# Minibinder edits against the antitoxin GhoS

The target is the type V toxin-antitoxin system endoribonuclease antitoxin GhoS from Herbaspirillum.

Target sequence: MNESYLVRVELHDAQWSHYETLHQQMARAGFSRAIRGDDGNLYQLPDATYTVQDSPASLQTVQNAAEAAARATGRKYGLISSNFKSASWNGLPIVPRSQRAA

Starting binder: SPVDNSPRTRFQRRILREALADGDYEMAGFFADNLARRLRSPAARRALIEVLERHPDRPELAATLERLRAQ

Modelled complex:
């Protein structure tokens, strides 16, 4: 059974460059900074908020992968991971389609 | 396909190999699923199947392996 997950990370005493590292490390681990809506569009999530959608992984595995990315920044951090069955949002910009599809 | 040889794909392959070598099958399953969604060429997908087939009784890998074989 596949689940979708949302992760939020806060780095403590961090500069912008630490968040750039976080983003890179989360992306390398397969996390996205966007959420796919029912209309097929990707919507950009708020800062330091990530998803992995329709994954066979458990919550614990998602948490472990996200923590490895956060640790790679070298900063102390707070982090929460949750599964979700539905999500709602307002005021999120649409991400342009992929390079290939745009 | 450029995606099949991108830095992110190479990183994910490396982490998958390390997780399998360490017996961390939950993490291996996470990255196997990531790779299965990213890889484009039949040869790259077949190579992934061969890696996963070395661990045939792991439930963490089974769904991904079934999906790859159905391709």
């Amino acid at each position: 059974m596949n689940e979708s997950y949302l992760v939020r990370v806060e780095l403590h005493d961090a500069q912008w460059s630490h968040y750039e590292t976080l983003h890179q490390q989360m992306a390398r681990a397969g996390f996205s900074r966007a959420i796919r809506g029912d209309d097929g569009n990707l919507y950009q999530l708020p800062d330091a908020t990530y998803t992995v959608q329709d994954s066979p992984a458990s919550l614990q595995t998602v948490q472990n992968a996200a923590e490895a990315a956060a640790r790679a920044t070298g900063r102390k951090y707070g982090l929460i991971s949750s599964n979700f069955k539905s999500a709602s949002w307002n005021g999120l910009p649409i991400v342009p389609r992929s390079q290939r599809a745009a | 396909s450029p995606v099949d040889n991108s830095p992110r794909t190479r990183f994910q392959r490396r982490i998958l190999r390390e997780a399998l070598a360490d017996g961390d099958y939950e993490m291996a399953g996470f990255f196997a699923d990531n790779l299965a969604r990213r890889l484009r060429s039949p040869a790259a997908r077949r190579a992934l199947i061969e890696v996963l087939e070395r661990h045939p009784d792991r439930p963490e890998l089974a769904a991904t392996l079934e999906r790859l074989r159905a391709q």

All structures and binding outcomes described here are computer predictions, not measurements.

## Helix 1 and the preceding loop

Trial 1 is F11M. In the starting design, the first incumbent, binder F11 on helix 1 rests against target R28. The predicted verdict is strongly destabilizing for binding. The variant has no reliable placement on the target, and F11 stays. A flat aromatic ring may support the arginine side chain in a way that flexible methionine cannot.

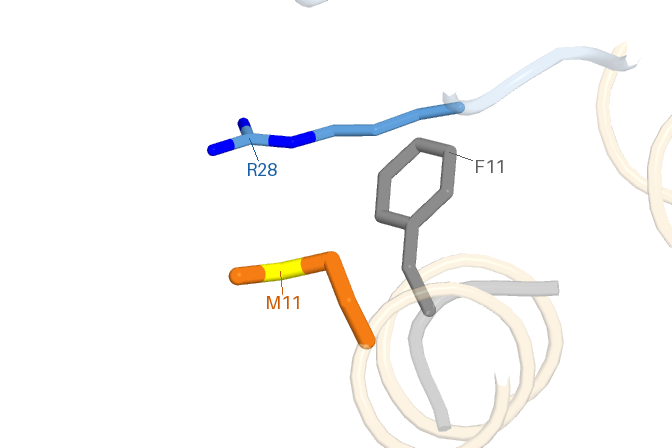
F11M beside target R28, with the old side chain in gray, the new one in orange and target residues in blue. These views use one predicted model apiece and draw its polar contacts as dashes; only those that persist from model to model count as bonds in the text.

Trial 2 is S6D, at a binder loop position that makes no lasting contact with the target. The variant is predicted to be a stronger binder than the incumbent, and it takes over. D6 also stays off the target, so contacts do not explain the gain. Aspartate just ahead of a helix can stabilize its first turn, which is one possible reason.

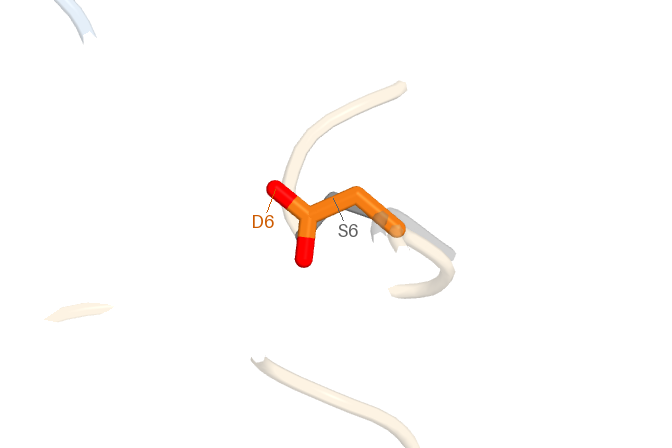
S6D, with no target residue near enough to be drawn.

## The nonpolar face of helix 2

Trial 3 is M27E/R67F. Binder M27 on helix 2 lies against target N64 and A65, while R67 on helix 4 has no consistent partner. The computed outcome is a steep decline in binding. No dependable complex emerges, and both edits are dropped. Placing a charge where methionine covers the target helix is plausibly costly, but the two effects cannot be separated.

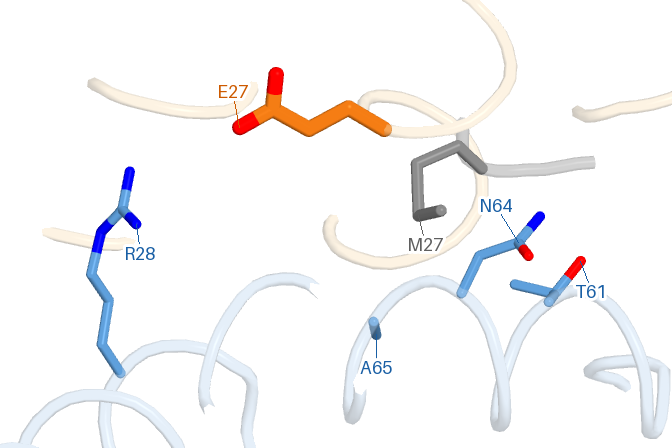
M27E with target R28, T61, N64 and A65.

Trial 4 is Q12W/F30M. Binder Q12 hydrogen-bonds to the backbone of target R28, and binder F30 sits among target F31, V52, A57, T61 and A65. This form is predicted to perform far worse than the incumbent. Its binding position is unresolved, and it is discarded. Tryptophan may be too bulky to reproduce the glutamine's bond, and methionine may fill the aromatic site poorly. Either could account for the loss.

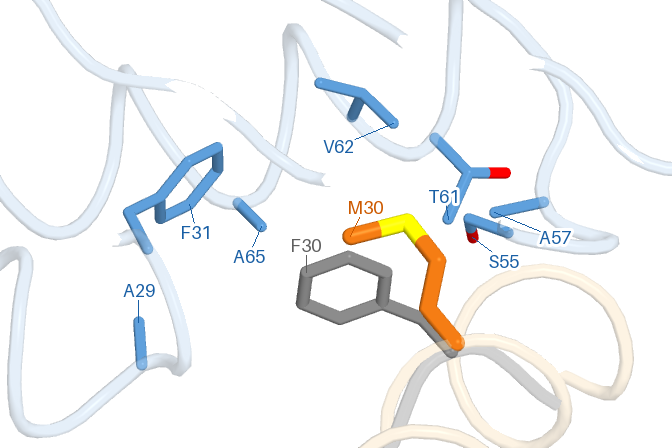
F30M, laid onto the earlier design's pose, with target A29, F31, S55, A57, T61, V62 and A65.

Trial 5 is F30L alone, replacing the same ring amid target F31, V52, A57, T61 and A65. The edit is modelled as severely destabilizing for binding. Again the binder finds no convincing placement, so F30 stays. Leucine keeps the hydrophobic character, which suggests that this largely nonpolar patch also needs the size and flat shape of phenylalanine.

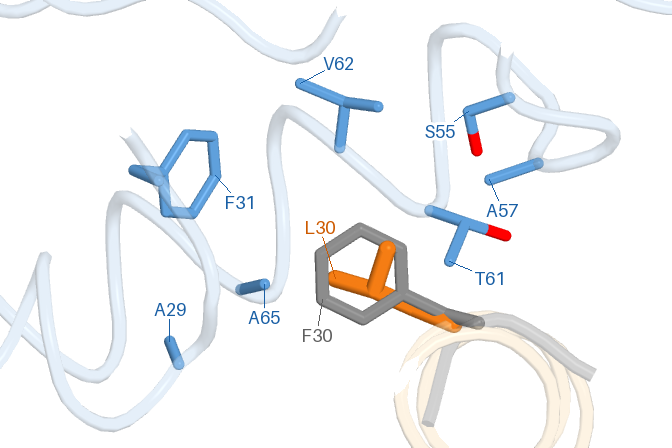
F30L with target A29, F31, S55, A57, T61, V62 and A65.

Trial 6 is N34A, where the binder's helix 2 grazes target A29 and G30. The variant is expected to bind more strongly than the incumbent and replaces it. A34 touches the same residues just as lightly. Elsewhere, binder R37 gains a hydrogen bond to the backbone of target Q53, while binder R8 loses one to the backbone of target A27 and binder F30 leaves target V52. Alanine favors a helix more than asparagine does, and its small size may let helix 2 settle differently against the target.

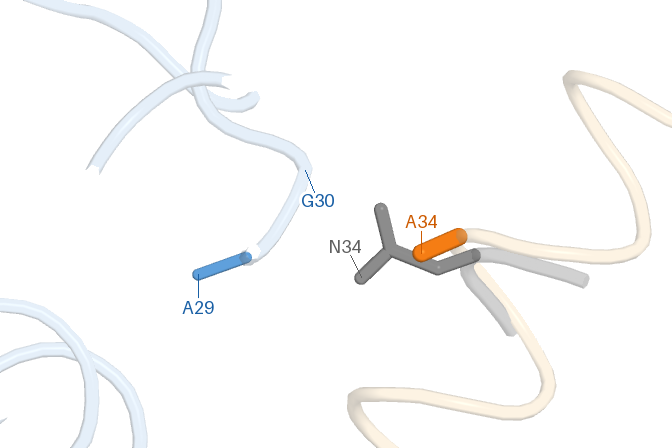
N34A with target A29 and G30.

## Helix 1 and the contact with target T61

Trial 7 is R14E/E26D. Binder R14 on helix 1 lies near the like charge of target R28, and binder E26 on helix 2 hydrogen-bonds to target T61. The predicted outcome for binding is a decline, and the pair is set aside. E14 forms no persistent contact, so reversing the charge yields no salt bridge with R28. The shorter D26 touches T61 without the hydrogen bond. The trial does not show which edit is responsible.

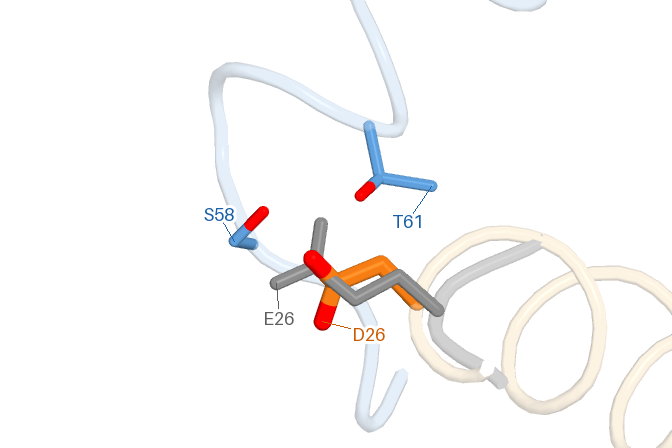
E26D with target S58 and T61.

Trial 8 is I15S, at a position on the binder's helix 1 with no regular target contact. In the prediction, this form performs better than the incumbent, and the edit is carried forward. S15 does not engage the target either. The contacts leave the gain unexplained, and any effect is presumably indirect.

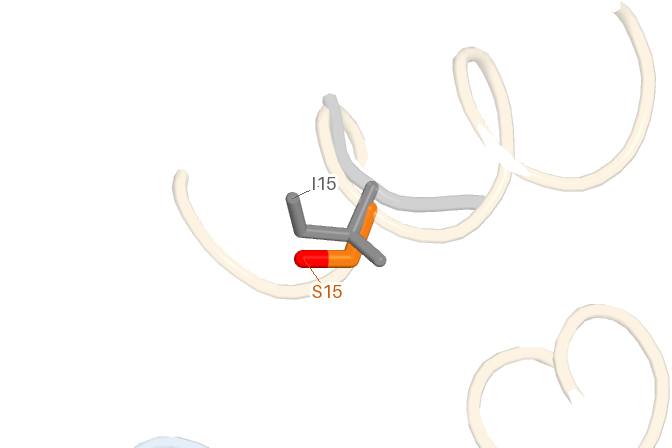
I15S, with no target residue close enough to appear.

Trial 9 is F11L/A63V. Binder F11 leans on target R28, and A63 on helix 4 only brushes target N2 and P56. The predicted verdict is strongly destabilizing for binding, and neither edit is kept. L11 still meets R28, and V63 now presses against P56. Binder F30 gains target A57, and binder R67 forms a salt bridge and a backbone hydrogen bond with target D54, but binder M27 loses target T61 and N64. Taken with F11M, the result suggests a need for the ring at position 11, although V63 may contribute. New contacts alone evidently do not make a better design.

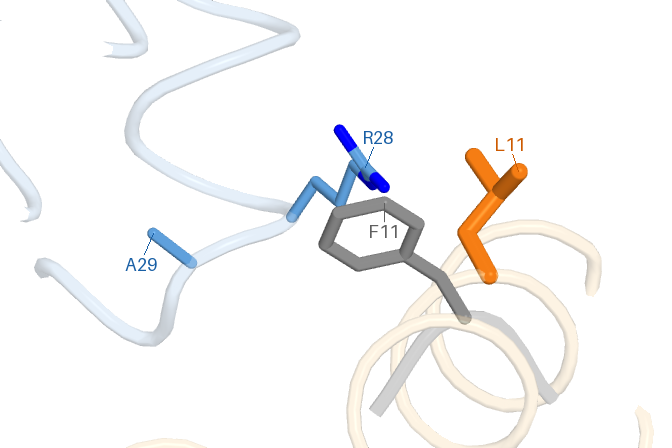
F11L with target R28 and A29.

Trial 10 is E26L, replacing the binder glutamate that both lies against and hydrogen-bonds to target T61. The variant is computed to be a much weaker binder than the incumbent and is dropped. L26 hardly reaches T61, and neighboring binder M27 comes away from target T61 and N64. A polar or acidic group probably suits the threonine hydroxyl and its surroundings better than a hydrocarbon does.

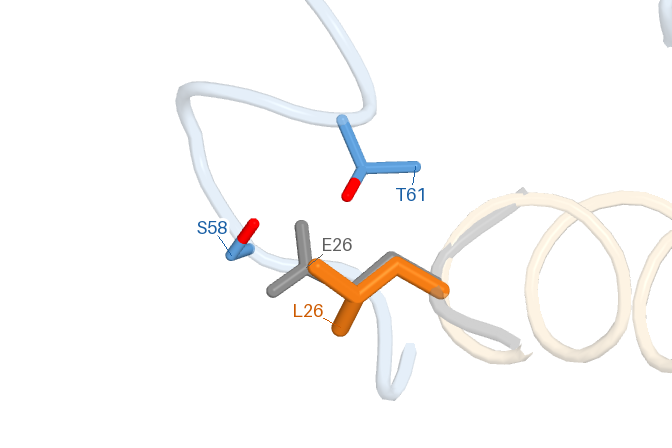
E26L with target S58 and T61.

## The strand edge and the rim of the interface

Trial 11 is D33H, where the binder's helix 2 meets target P56. The predicted outcome for binding is essentially no change, so D33 stays. H33 lies against target S55 and P56 and hydrogen-bonds to the backbone of Q53. Binder F30 gains target A57 and V62, and binder R67 forms a salt bridge with target D54, but binder R37 loses its bond to the D54 backbone. These changes may offset one another, and position 33 does not appear to need a negative charge.

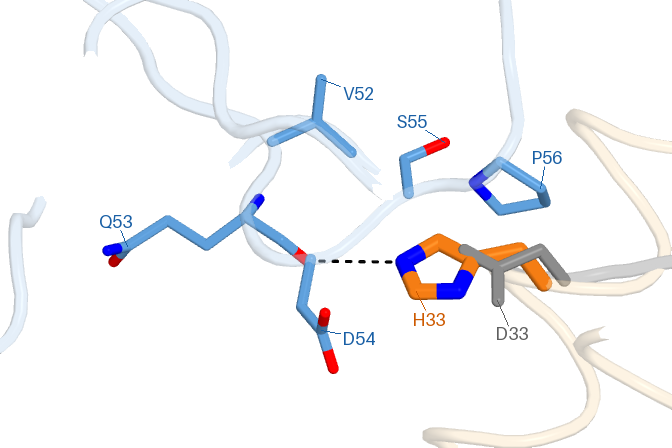
D33H with target V52, Q53, D54, S55 and P56.

Trial 12 is R8K, at the helix 1 residue that covers target A27 and R28. This form is predicted to perform on a par with the incumbent and is not adopted. K8 keeps the same partners. The contact probably depends on the long side chain that both residues offer, rather than on arginine's particular tip.

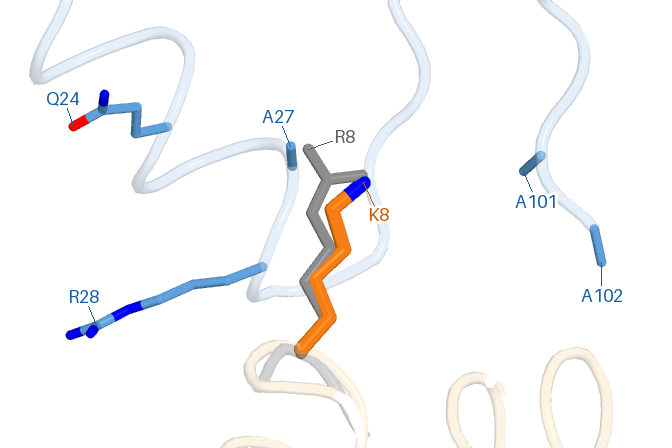
R8K with target Q24, A27, R28, A101 and A102.

Trial 13 is R67T, at a helix 4 residue that just skims target N2. The modelled verdict is neutral for binding, and R67 stays. T67 has no sustained contact with the target, which suggests that the glancing touch contributes little.

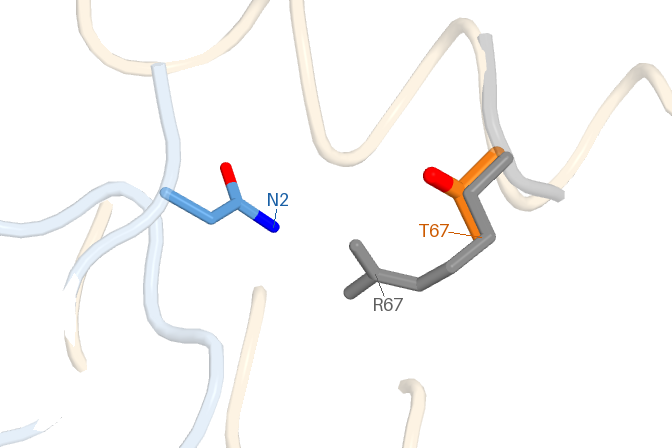
R67T with target N2.

Trial 14 is E26D/R37K. Binder E26 lies against target T61 and hydrogen-bonds to it, while binder R37 bonds to the backbone of target Q53 and D54 on a strand. The variant is predicted to be a stronger binder than the incumbent, and both edits are retained. D26 touches T61 without the hydrogen bond, and K37 preserves the backbone bonds. Binder F30 gains target A57 and V62, while binder M27 loses target N64 and A65. The shorter side chains may let helix 2 seat F30 more snugly, though neither edit can be credited alone. Since E26D appears in both a decline and a gain, its accompanying edit or the background seems to matter, and the bond to T61 looks dispensable.

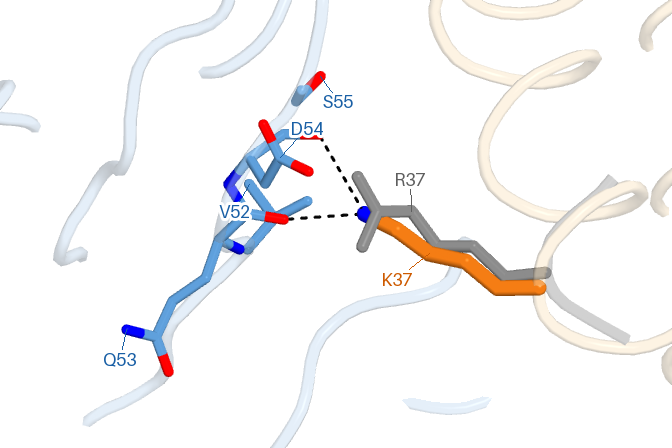
R37K with target V52, Q53, D54 and S55.

Trial 15 is H55Y, in a binder loop with no stable target contact. The computed outcome is no appreciable change in binding, and H55 stays. Y55 likewise remains off the target. Binder D26 picks up hydrogen bonds to the side chain and backbone of target S58, but these bring no evident benefit.

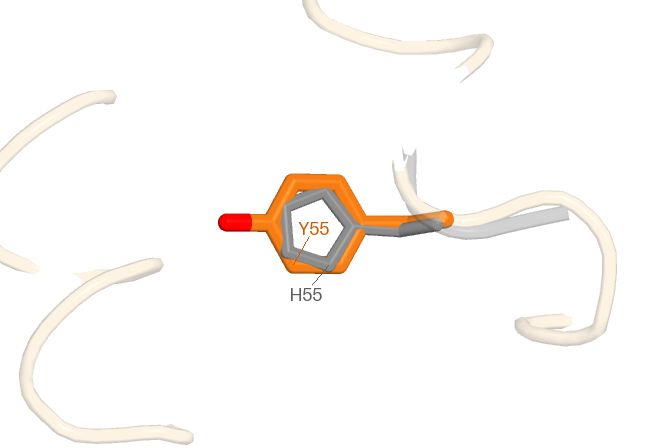
H55Y, with no target residue within drawing range.

Trial 16 is R67W, where the binder arginine lightly touches target N2 and D54. This form is expected to bind about as well as the incumbent and is not kept. W67 finds no lasting partner. With both threonine and tryptophan tolerated, position 67 appears peripheral.

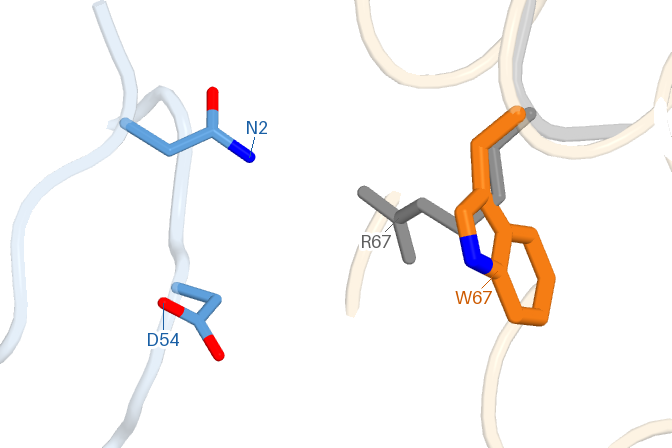
R67W with target N2 and D54.

## The resulting interface

The best design is the trial 14 variant, which carries S6D/I15S/E26D/N34A/R37K. It is predicted to bind far better than the starting design, with a confidently modelled interface.

Final binder: SPVDNDPRTRFQRRSLREALADGDYDMAGFFADALAKRLRSPAARRALIEVLERHPDRPELAATLERLRAQ

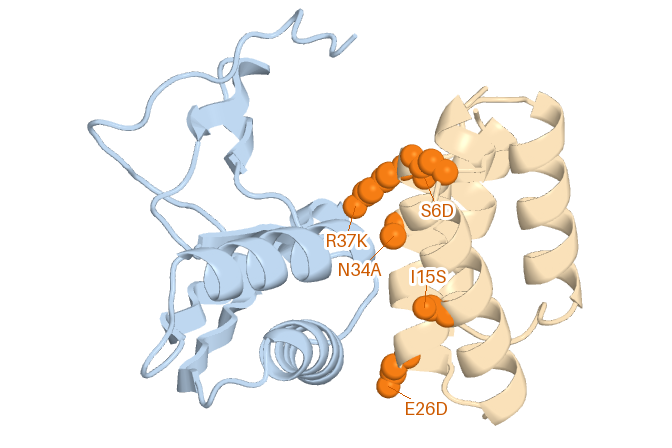
The whole final complex, with the target in pale blue, the binder in pale orange and side chains that differ from the start as orange spheres.

The predictions favor a binder built around phenylalanines at positions 11 and 30. Binder F30 fills the patch formed by target A29, F31, A57, T61, V62 and A65, flanked by binder F31 on target A29 and binder M27 on target T61. Binder F11 lies against target R28, supported by Q12's bond to that residue's backbone and by a long side chain, arginine or lysine, at position 8.

Around this core, the predictions favor an acidic residue at binder position 26 beside target T61, alanine at 34, and a long basic donor at 37 for the backbone of target Q53 and D54. Position 33 accepts aspartate or histidine against target P56. Away from the target, D6 and S15 are favored, while positions 55 and 67 tolerate the single edits tried.

The clearest things to avoid are methionine at 11 and leucine at 26 or 30. Leucine at 11, tryptophan at 12, glutamate at 14 or 27, and methionine at 30 are also suspect, although each is predicted to weaken binding only as part of a pair.